# Mutating a nanobody against a CDP-alcohol phosphatidyltransferase

The target is a CDP-alcohol phosphatidyltransferase from Eggerthellales, or possibly one domain of it.

Target sequence: MGRQSDEALKLADIDELIHYLMQNHSAYMQWSEVTYYLTDANDIYWRAQNTNELNEKGHFVDCSELIASIREFVDLPFMEGNRSIRDVFDEATFYASVKIDGQGTPVPVI

Starting nanobody, numbered sequentially along the chain: QVQLQESGGGLVQPGGSLRLSCAASGSTFGFLLMGWYRQPPGKQREWVATIIVNGNTAYADSVKGRFAISRDNAKNTVYLQMNDLKPEDTAVYYCNAFDGKRDSWGQGTQVTVSS

Folding the sequences together gives this model.
């Protein structure tokens, strides 16, 4: 990730992230050099996936359990240091999508 | 308007090899995942292999050790090297690419393994 840019989502607080996810069904979160794919499954459950790893079925590895409540989801401690999305919110950068730069690194796309 | 074009399919004897290619055009930001699926005659489409832009790969159990997926990021092209082919590998092979938001699919290329 070679830049911080104004193409990142401008989310003032966790409630704006929740509203964004409810409307858009996915977002990317970069924290601690990992890009996570935050997404729902079947409009029912939320989960976080690590975009650096594949499971034995060819999908991104789930970092979190599936959880129906988005409010509980943002409080799940699935990251390093037993951290949740709420815990890292001010440190993390959120994106609507990613692009691949010339180094093979996902970077923001607005 | 991403377009994916597969090539390299054909008829091959058991034990033979083929290399499939899939070239992508129309993307401005590249692909986070590229992969291959196949649909054997009379069966549902099944996953074969996937590669992340960082080079990490995964394979279906039925092809591990025989197939190798690779990609050329400069050409937006994914490859599937298929070795030690068996009659059960007969299928239409489809290229898939995920740009981080949307999946795109190719039209398919026929692979037939028969003596």
């Amino acid at each position: 990730m070679g830049r911080q840019s104004d193409e990142a989502l401008k989310l003032a607080d966790i409630d704006e992230l929740i509203h964004y996810l409810m409307q858009n069904h996915s977002a990317y979160m970069q924290w601690s050099e990992v890009t996570y794919y935050l997404t729902d499954a079947n409009d029912i459950y939320w989960r976080a996936q690590n975009t650096n790893e594949l499971n034995e079925k060819g999908h991104f590895v789930d970092c979190s359990e599936l959880i129906a409540s988005i409010r509980e989801f943002v409080d799940l401690p699935f990251m390093e240091g037993n951290r949740s999305i709420r815990d890292v919110f001010d440190e993390a950068t959120f994106y609507a999508s990613v692009k691949i730069d010339g180094q093979g690194t996902p970077v923001p796309v607005i | 308007q991403v377009q994916l074009q597969e090539s390299g399919g054909g008829l091959v004897q058991p034990g033979g090899s083929l290399r499939l290619s899939c070239a992508a055009s129309g993307s401005t930001f590249g692909f986070l995942l590229m992969g291959w699926y196949r649909q054997p005659p009379g069966k549902q489409r099944e996953w074969v292999a996937t590669i992340i832009v960082n080079g990490n790969t995964a394979y279906a159990d039925s092809v591990k050790g025989r197939f190798a997926i690779s990609r050329d990021n400069a050409k937006n092209t994914v490859y599937l090297q298929m070795n030690d082919l068996k009659p059960e590998d007969t299928a239409v092979y489809y290229c898939n690419a995920f740009d981080g938001k949307r999946d795109s699919w190719g039209q398919g290329t026929q692979v037939t393994v028969s003596s």

All structures and changes in binding described here were computed, not measured.

## Candidate 1

After Ile52Thr/Tyr59Phe, the binder was predicted to hold the target far more loosely than its parent, the starting design. In the parent's CDR2, Ile52 lay against the target loop of Asn52, Glu53 and Leu54, while Tyr59 only grazed target Glu56. The mutant could not be placed reliably. Threonine's smaller, more polar side chain may cover that loop poorly.

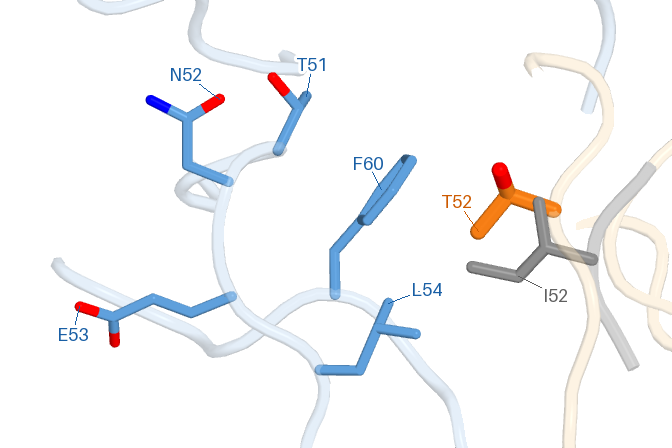
Ile52Thr near target Asn52, Glu53 and Leu54, with the old side chain in gray, the new one in orange and target residues in blue. The close-ups each come from a single predicted structure, whose polar contacts are dashed; the text follows the consensus of the predictions, so the two can differ.

## Candidate 2

Here Thr50Ala/Asn54Asp/Gly100Tyr sharply lowered predicted binding. In the parent, Thr50 rested on target Leu54, Asn54 hydrogen-bonded to the backbone of target Asn52, and the backbone of CDR3's Gly100 bonded to target Tyr28. No dependable pose emerged. Aspartate cannot donate a hydrogen bond as asparagine does, and tyrosine needs much more room than glycine, so either could have contributed.

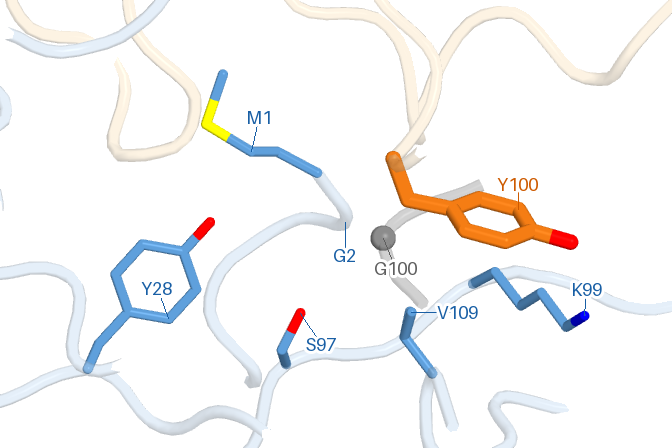
Gly100Tyr near target Tyr28, Ser97 and Lys99.

## Candidate 3

Variant Gly30Phe/Ile52Trp/Asn54Thr showed a large loss in predicted affinity. Gly30, in CDR1, had only brushed target Ile100, while Ile52 and Asn54 held the target's Asn52 loop. The binding mode became uncertain. The added rings may have crowded the interface, and threonine may not reach the backbone that asparagine bonded to.

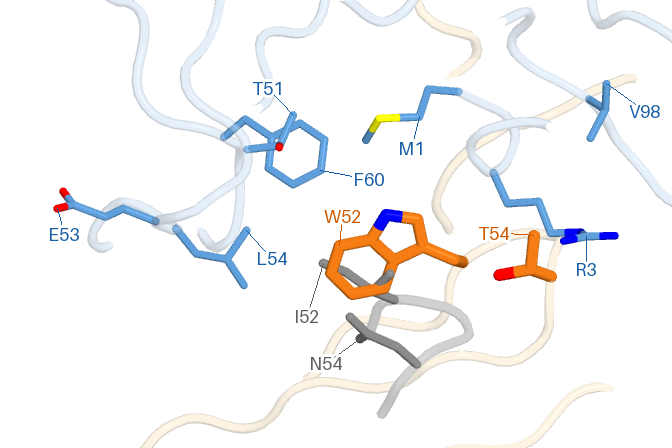
Ile52Trp/Asn54Thr near target Thr51, Glu53, Leu54 and Phe60.

## Candidate 4

After Phe29Ser/Val53Tyr/Gly100Ser, the binder was predicted to grip more tightly, and it became the parent. In CDR1, Ser29 kept the contact with target Lys99 and the backbone hydrogen bond to target Ile100, so the phenyl ring appeared dispensable. Tyr53 stayed on Ile100, as valine had, but also reached target Pro106 and hydrogen-bonded to target Asn52.

Ser100 retained glycine's backbone bond to target Tyr28, added packing on target Tyr28, Ser97 and Val98, and bonded to Val98's backbone. Elsewhere, binder Ile52 reached target Phe60, and binder Thr50 packed and bonded with target Gly58. The new polar contacts plausibly helped, though no single mutation can take the credit.

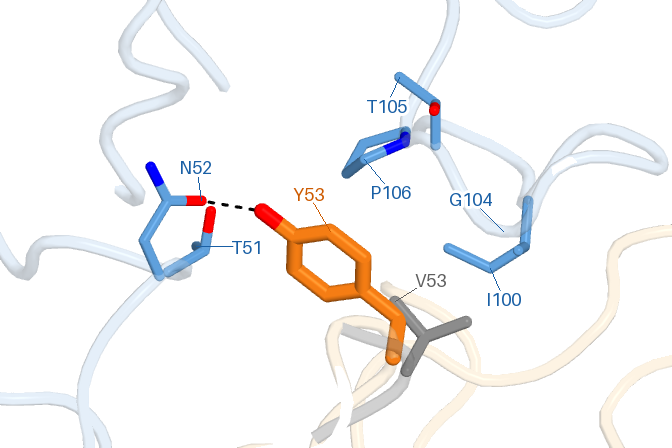
Val53Tyr among target Asn52, Ile100, Gly104 and Pro106.

## Candidate 5

Here Ile52Leu/Asn56Lys raised predicted binding, and both mutations were carried into the new parent. Leu52 covered the same target residues as isoleucine: Asn52, Glu53, Leu54 and Phe60. Lys56, also in CDR2, preserved the hydrogen bond to target Asn52's backbone and added a salt bridge with target Glu53. That charge pairing is the most visible explanation for a gain that came despite binder Thr50 losing its bond to target Gly58.

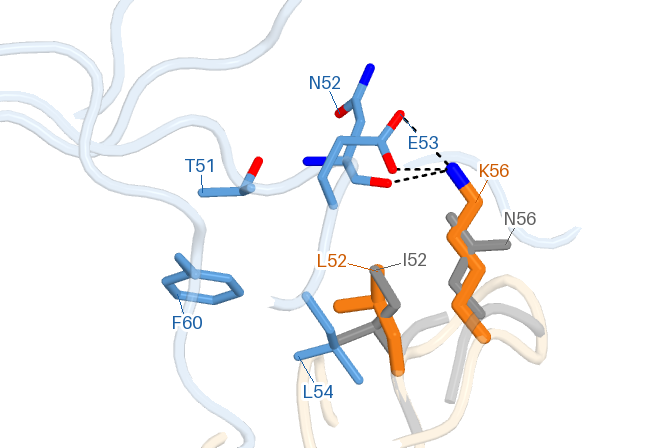
Ile52Leu/Asn56Lys beside target Asn52, Glu53, Leu54 and Phe60.

## Candidate 6

Variant Leu33Met/Lys56Asn/Asp99Pro suffered a steep drop in computed affinity. Met33 in CDR1 still sat on target Phe60, but neutral Asn56 gave up the salt bridge to target Glu53. Pro99 packed on target Tyr28 and Val98, where aspartate had made little contact, yet neighbouring Ser100 lost its backbone bond to Tyr28. The backbone bond to target Ile100 also moved from binder Ser29 to Gly30. Proline's rigid ring may have reshaped CDR3.

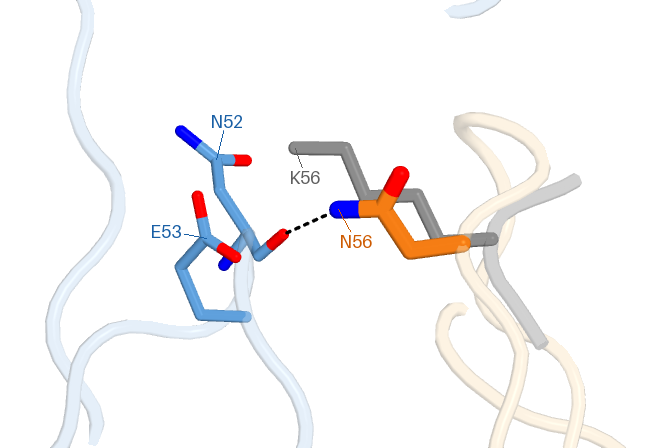
Lys56Asn next to target Asn52 and Glu53.

## Candidate 7

After Leu52Ile/Tyr53Val, the modelled hold was looser than the parent's. Both starting residues packed much as the ones they displaced, but Val53 could not hydrogen-bond to target Asn52, and binder Lys56 lost its bond to that residue's backbone. This suggests that tyrosine's hydroxyl contributes something that nonpolar packing alone does not supply.

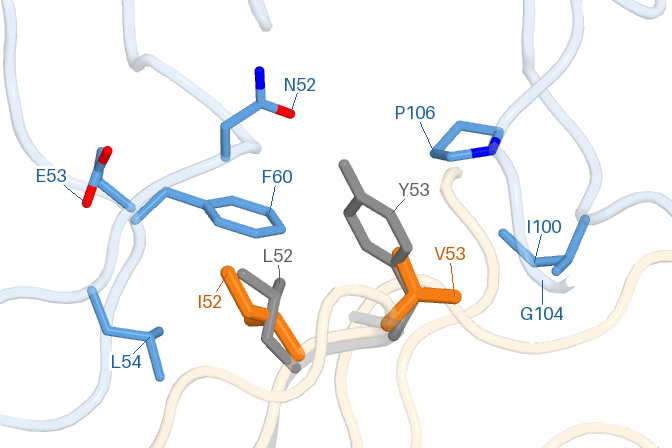
Leu52Ile/Tyr53Val with target Asn52, Leu54, Phe60, Ile100 and Pro106.

## Candidate 8

Here Gly30Ser/Leu32Ile/Phe98Met cut predicted binding heavily, leaving no trustworthy pose. Gly30 had been marginal, but the parent's Leu32 in CDR1 nestled among target Tyr28, Phe60, Val98 and Pro106, and Phe98 in CDR3 lay on target Tyr37 and Phe60. The replacements at 32 and 98 were still hydrophobic, hinting that shape matters on this surface.

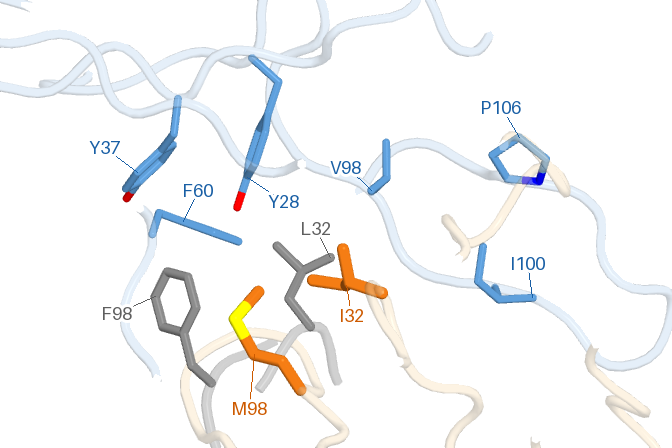
Leu32Ile/Phe98Met near target Tyr28, Tyr37, Phe60 and Val98.

## Candidate 9

Variant Ala58Phe/Ser100Leu came out with much weaker predicted affinity and no reliable placement. Ala58 in CDR2 had skimmed the target loop around Leu54 to Glu56, where a phenyl ring might not fit. Leu100 put a larger, nonpolar side chain where serine had fitted against target Tyr28 and bonded to Val98's backbone.

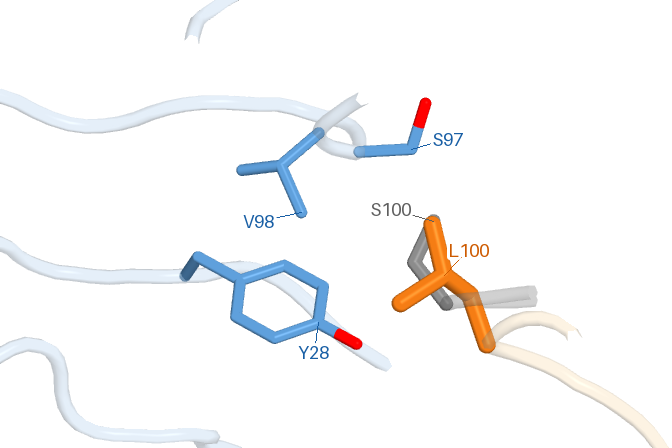
Ser100Leu beside target Tyr28, Ser97 and Val98.

## Candidate 10

After Leu52His/Tyr53Met/Tyr59Asn, the binder was expected to hold on far more loosely. His52 gained a hydrogen bond to target Thr51's backbone but no longer packed on target Glu53 or Phe60. Met53 lost both the bond to target Asn52 and the contact with target Pro106, while Asn59 stayed peripheral. Binder Ser29 and Phe98 also slipped off target Lys99 and Tyr37, respectively. The new bond apparently could not offset the lost contacts.

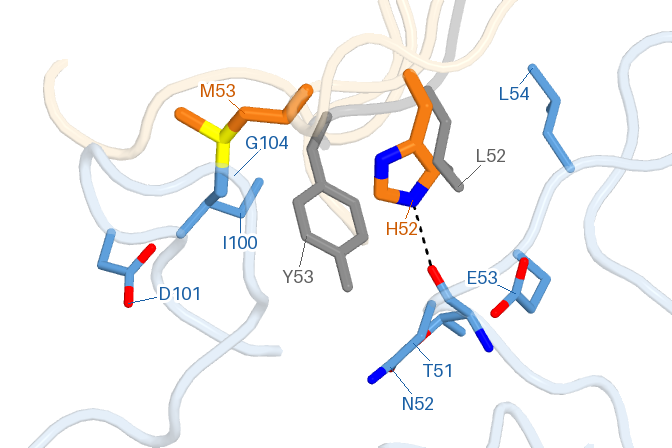
Tyr53Met/Leu52His near target Thr51, Asn52, Leu54 and Ile100.

## Candidate 11

Here Leu32Ile/Lys56His/Ser100Ala lowered computed binding. Ile32 kept target Phe60 but traded Tyr28, Val98 and Pro106 for Thr51 and Ile100. His56, shorter than lysine and mostly uncharged, made neither the salt bridge nor the hydrogen bond. Ala100 packed like serine but, lacking a hydroxyl, lost the bond to target Val98. Any of these changes could have contributed.

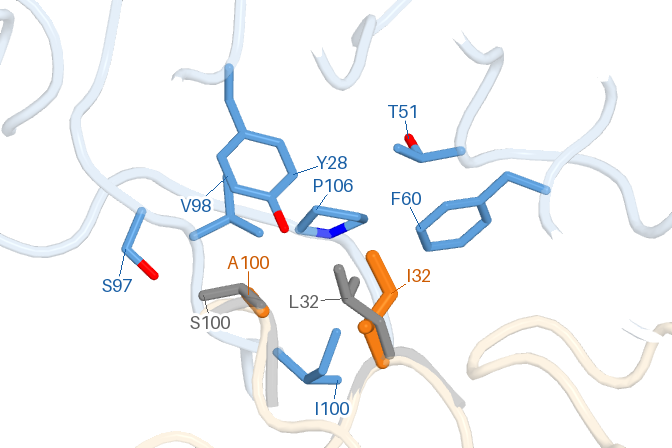
Leu32Ile/Ser100Ala among target Tyr28, Thr51, Phe60, Val98 and Ile100.

## Candidate 12

Variant Tyr53His/Ser100Thr registered a loss in predicted affinity. His53 bonded to the backbones of target Thr51 and Gly104 in place of Asn52, and Thr100 bonded to target Ser97 in place of Val98. Binder Thr50 regained its bond to target Gly58, but binder Leu32 left target Val98 and binder Lys101 left target Ser97. Hydrogen bonds remained plentiful, so their geometry or the lost packing may have mattered more.

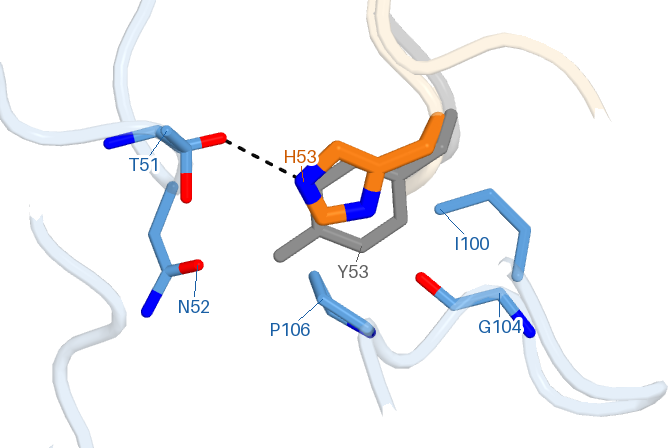
Tyr53His among target Thr51, Asn52, Ile100, Gly104 and Pro106.

## Candidate 13

After Leu52Ile/Lys56Arg/Asp99Tyr, the predicted grip was much looser than the parent's. Ile52 matched leucine's contacts, and Arg56 kept both the hydrogen bond and the salt bridge. Tyr99 reached out to target Val109, and binder Lys101 found target Ser26 and Tyr37, but the backbone bonds from binder Ser29 to target Ile100 and binder Ser100 to target Tyr28 disappeared. A rearranged CDR3 seems a likelier cause than the conservative CDR2 swaps.

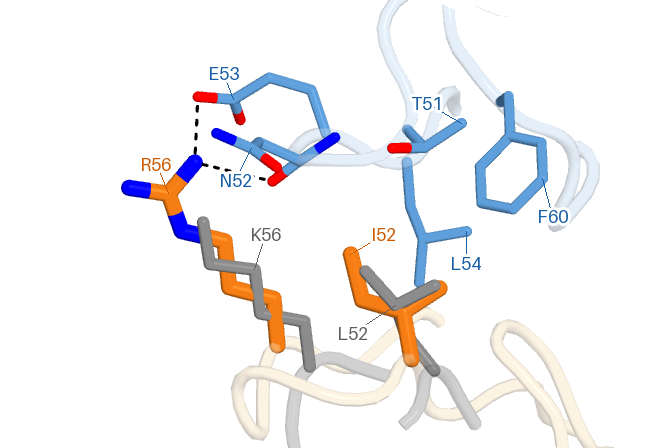
Leu52Ile/Lys56Arg beside target Asn52, Glu53, Leu54 and Phe60.

## Candidate 14

Here Thr50Ile/Leu52Phe greatly reduced predicted binding, and the complex could not be modelled with confidence. In the parent, Thr50 and Leu52 both touched target Leu54, with target Gly58 and Phe60 alongside. Enlarging both may have overfilled that space.

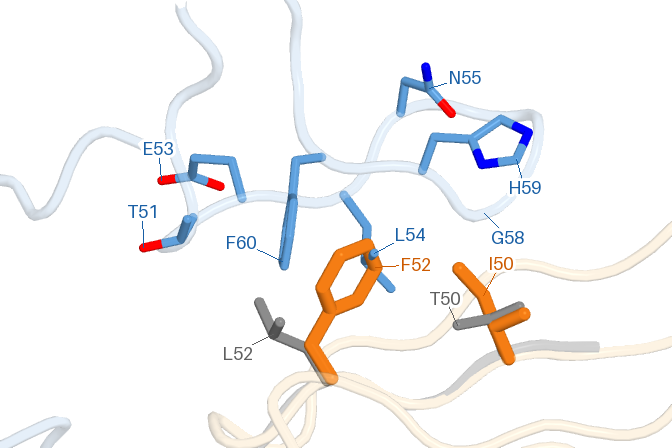
Leu52Phe/Thr50Ile laid onto the parent's pose, near target Leu54, Gly58 and Phe60.

## Candidate 15

Variant Lys56Asn/Asp99Asn lost affinity in the prediction. Asn56 made only glancing contact with the target loop, without the salt bridge to Glu53 or the bond to Asn52. Asn99, like aspartate, hardly met target Val98. With the visible changes confined to position 56, this supports a role for lysine, although removing the charge at 99 could also have mattered.

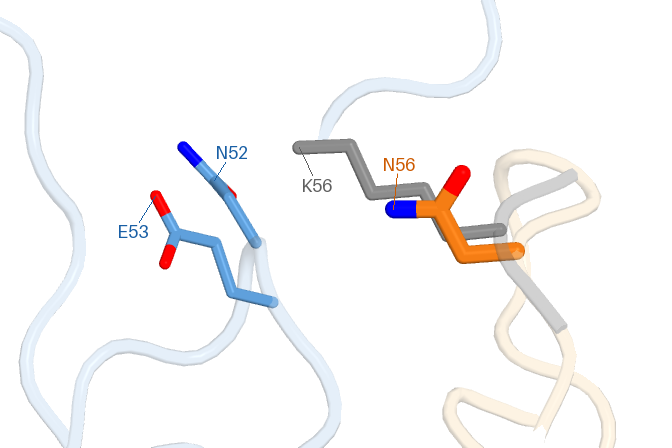
Lys56Asn alongside target Asn52 and Glu53.

## Candidate 16

After Leu32Phe/Leu33Phe/Ala58Thr, the binder was modelled as holding on far less tightly. Phe32 kept leucine's partners and added target Thr51 and Ile100, while Phe33 remained on target Phe60. Thr58 packed on target Leu54 and bonded to target Asn55's backbone. These richer contacts do not explain the loss, though adjacent rings could have strained the fit.

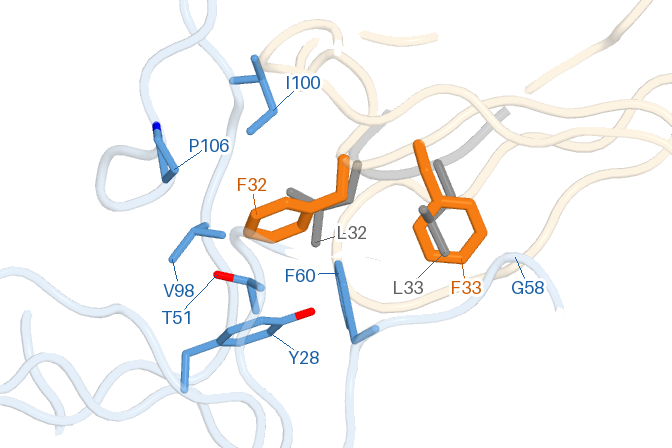
Leu32Phe/Leu33Phe among target Tyr28, Phe60, Val98, Ile100 and Pro106.

## Candidate 17

Here Phe98Arg/Asp99Asn weakened predicted binding. Arg98 found no stable partner, abandoning target Tyr37 and Phe60. Asn99 made a backbone bond to target Tyr28, and binder Lys101 bonded to target Thr39 and Asp40, but binder Ser100 stopped packing on Tyr28. The bond to target Ile100 again shifted from binder Ser29 to Gly30. A charged side chain is probably a poor substitute for a ring on this aromatic patch.

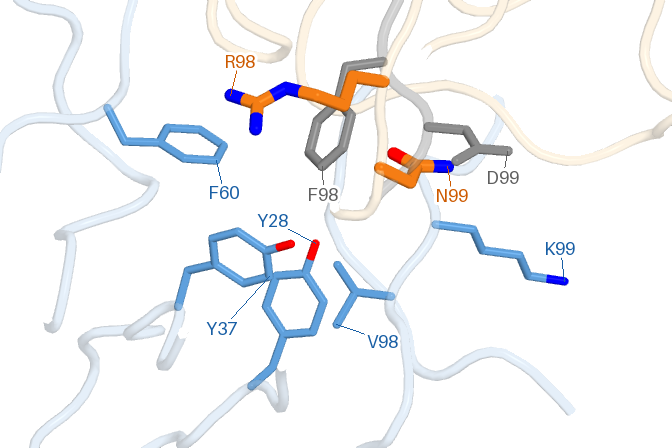
Phe98Arg/Asp99Asn near target Tyr28, Tyr37, Phe60 and Val98.

## Candidate 18

Variant Thr50Lys/Tyr59Asn/Ser100Gly showed a large decline in computed affinity. Lys50 bonded to target Gly58's backbone but left target Leu54, which binder Leu33 now touched, and Asn59 remained at the margin. Gly100 kept only its backbone bond to target Tyr28. Binder Ser29 also lost its bond to target Ile100, and binder Leu32 its contact with target Pro106, suggesting that the hold on the target's strands had loosened.

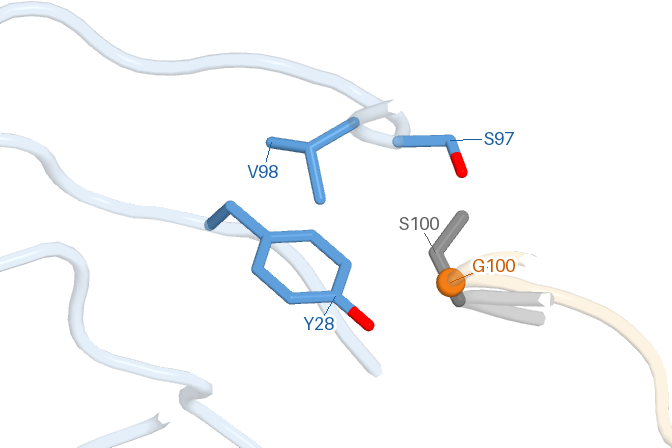
Ser100Gly next to target Tyr28, Ser97 and Val98.

## Candidate 19

After Leu32Ile/Phe98Met/Lys101Ala, the predicted hold was far weaker than the parent's. Ile32 no longer reached target Pro106, Met98 kept target Phe60 but lost Tyr37, and Ala101 in CDR3 gave up lysine's contact with target Ser97. Together they seem to have left the strands less well covered.

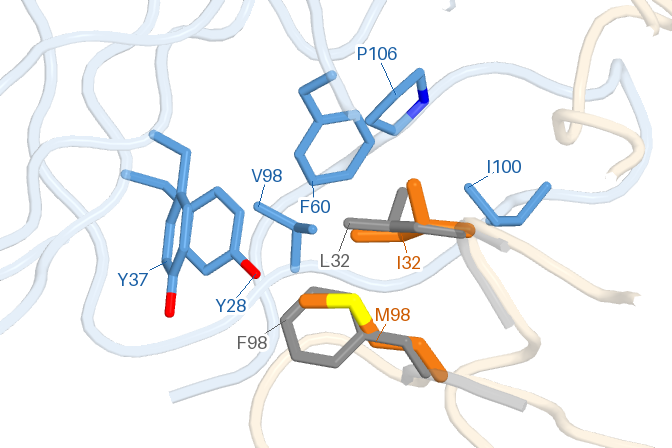
Leu32Ile/Phe98Met with target Tyr28, Tyr37, Phe60, Val98 and Pro106.

## What this target wants from a binder

The best design was candidate 5, carrying Phe29Ser/Ile52Leu/Val53Tyr/Asn56Lys/Gly100Ser. It was predicted to bind far better than the starting nanobody, with a confidently modelled interface.

Final sequence: QVQLQESGGGLVQPGGSLRLSCAASGSTSGFLLMGWYRQPPGKQREWVATILYNGKTAYADSVKGRFAISRDNAKNTVYLQMNDLKPEDTAVYYCNAFDSKRDSWGQGTQVTVSS

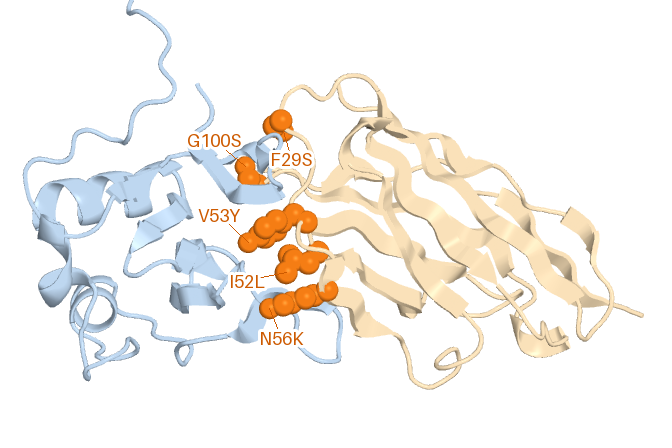
The final complex, with the target in pale blue, the binder in pale orange and side chains that differ from the start as orange spheres.

On the target's strands, the predictions favor a closely fitted hydrophobic surface: binder Leu32, Leu33 and Phe98 around target Phe60, with Leu32 extending to Tyr28, Val98 and Pro106, and Phe98 to Tyr37. They favor a small, polar serine at binder position 100, bonding to target Tyr28 and Val98, and an intact backbone bond from binder position 29 to target Ile100.

Along the target loop from Asn52 to Gly58, they favor threonine at binder position 50 and a medium aliphatic side chain at 52, with framework Trp47 covering the loop's far end. Binder Tyr53, Asn54 and Lys56 all hydrogen-bond to target Asn52, and the long, positive side chain at 56 also pairs with target Glu53.

Because mutations came in groups, the warnings are inferences. The predictions argue against aromatic or polar residues at binder position 52, bulk at 100, loss of the charge at 56, and replacements at 32, 98 or 99. Extra contacts were not enough to improve predicted binding, particularly when existing backbone bonds were lost along the way.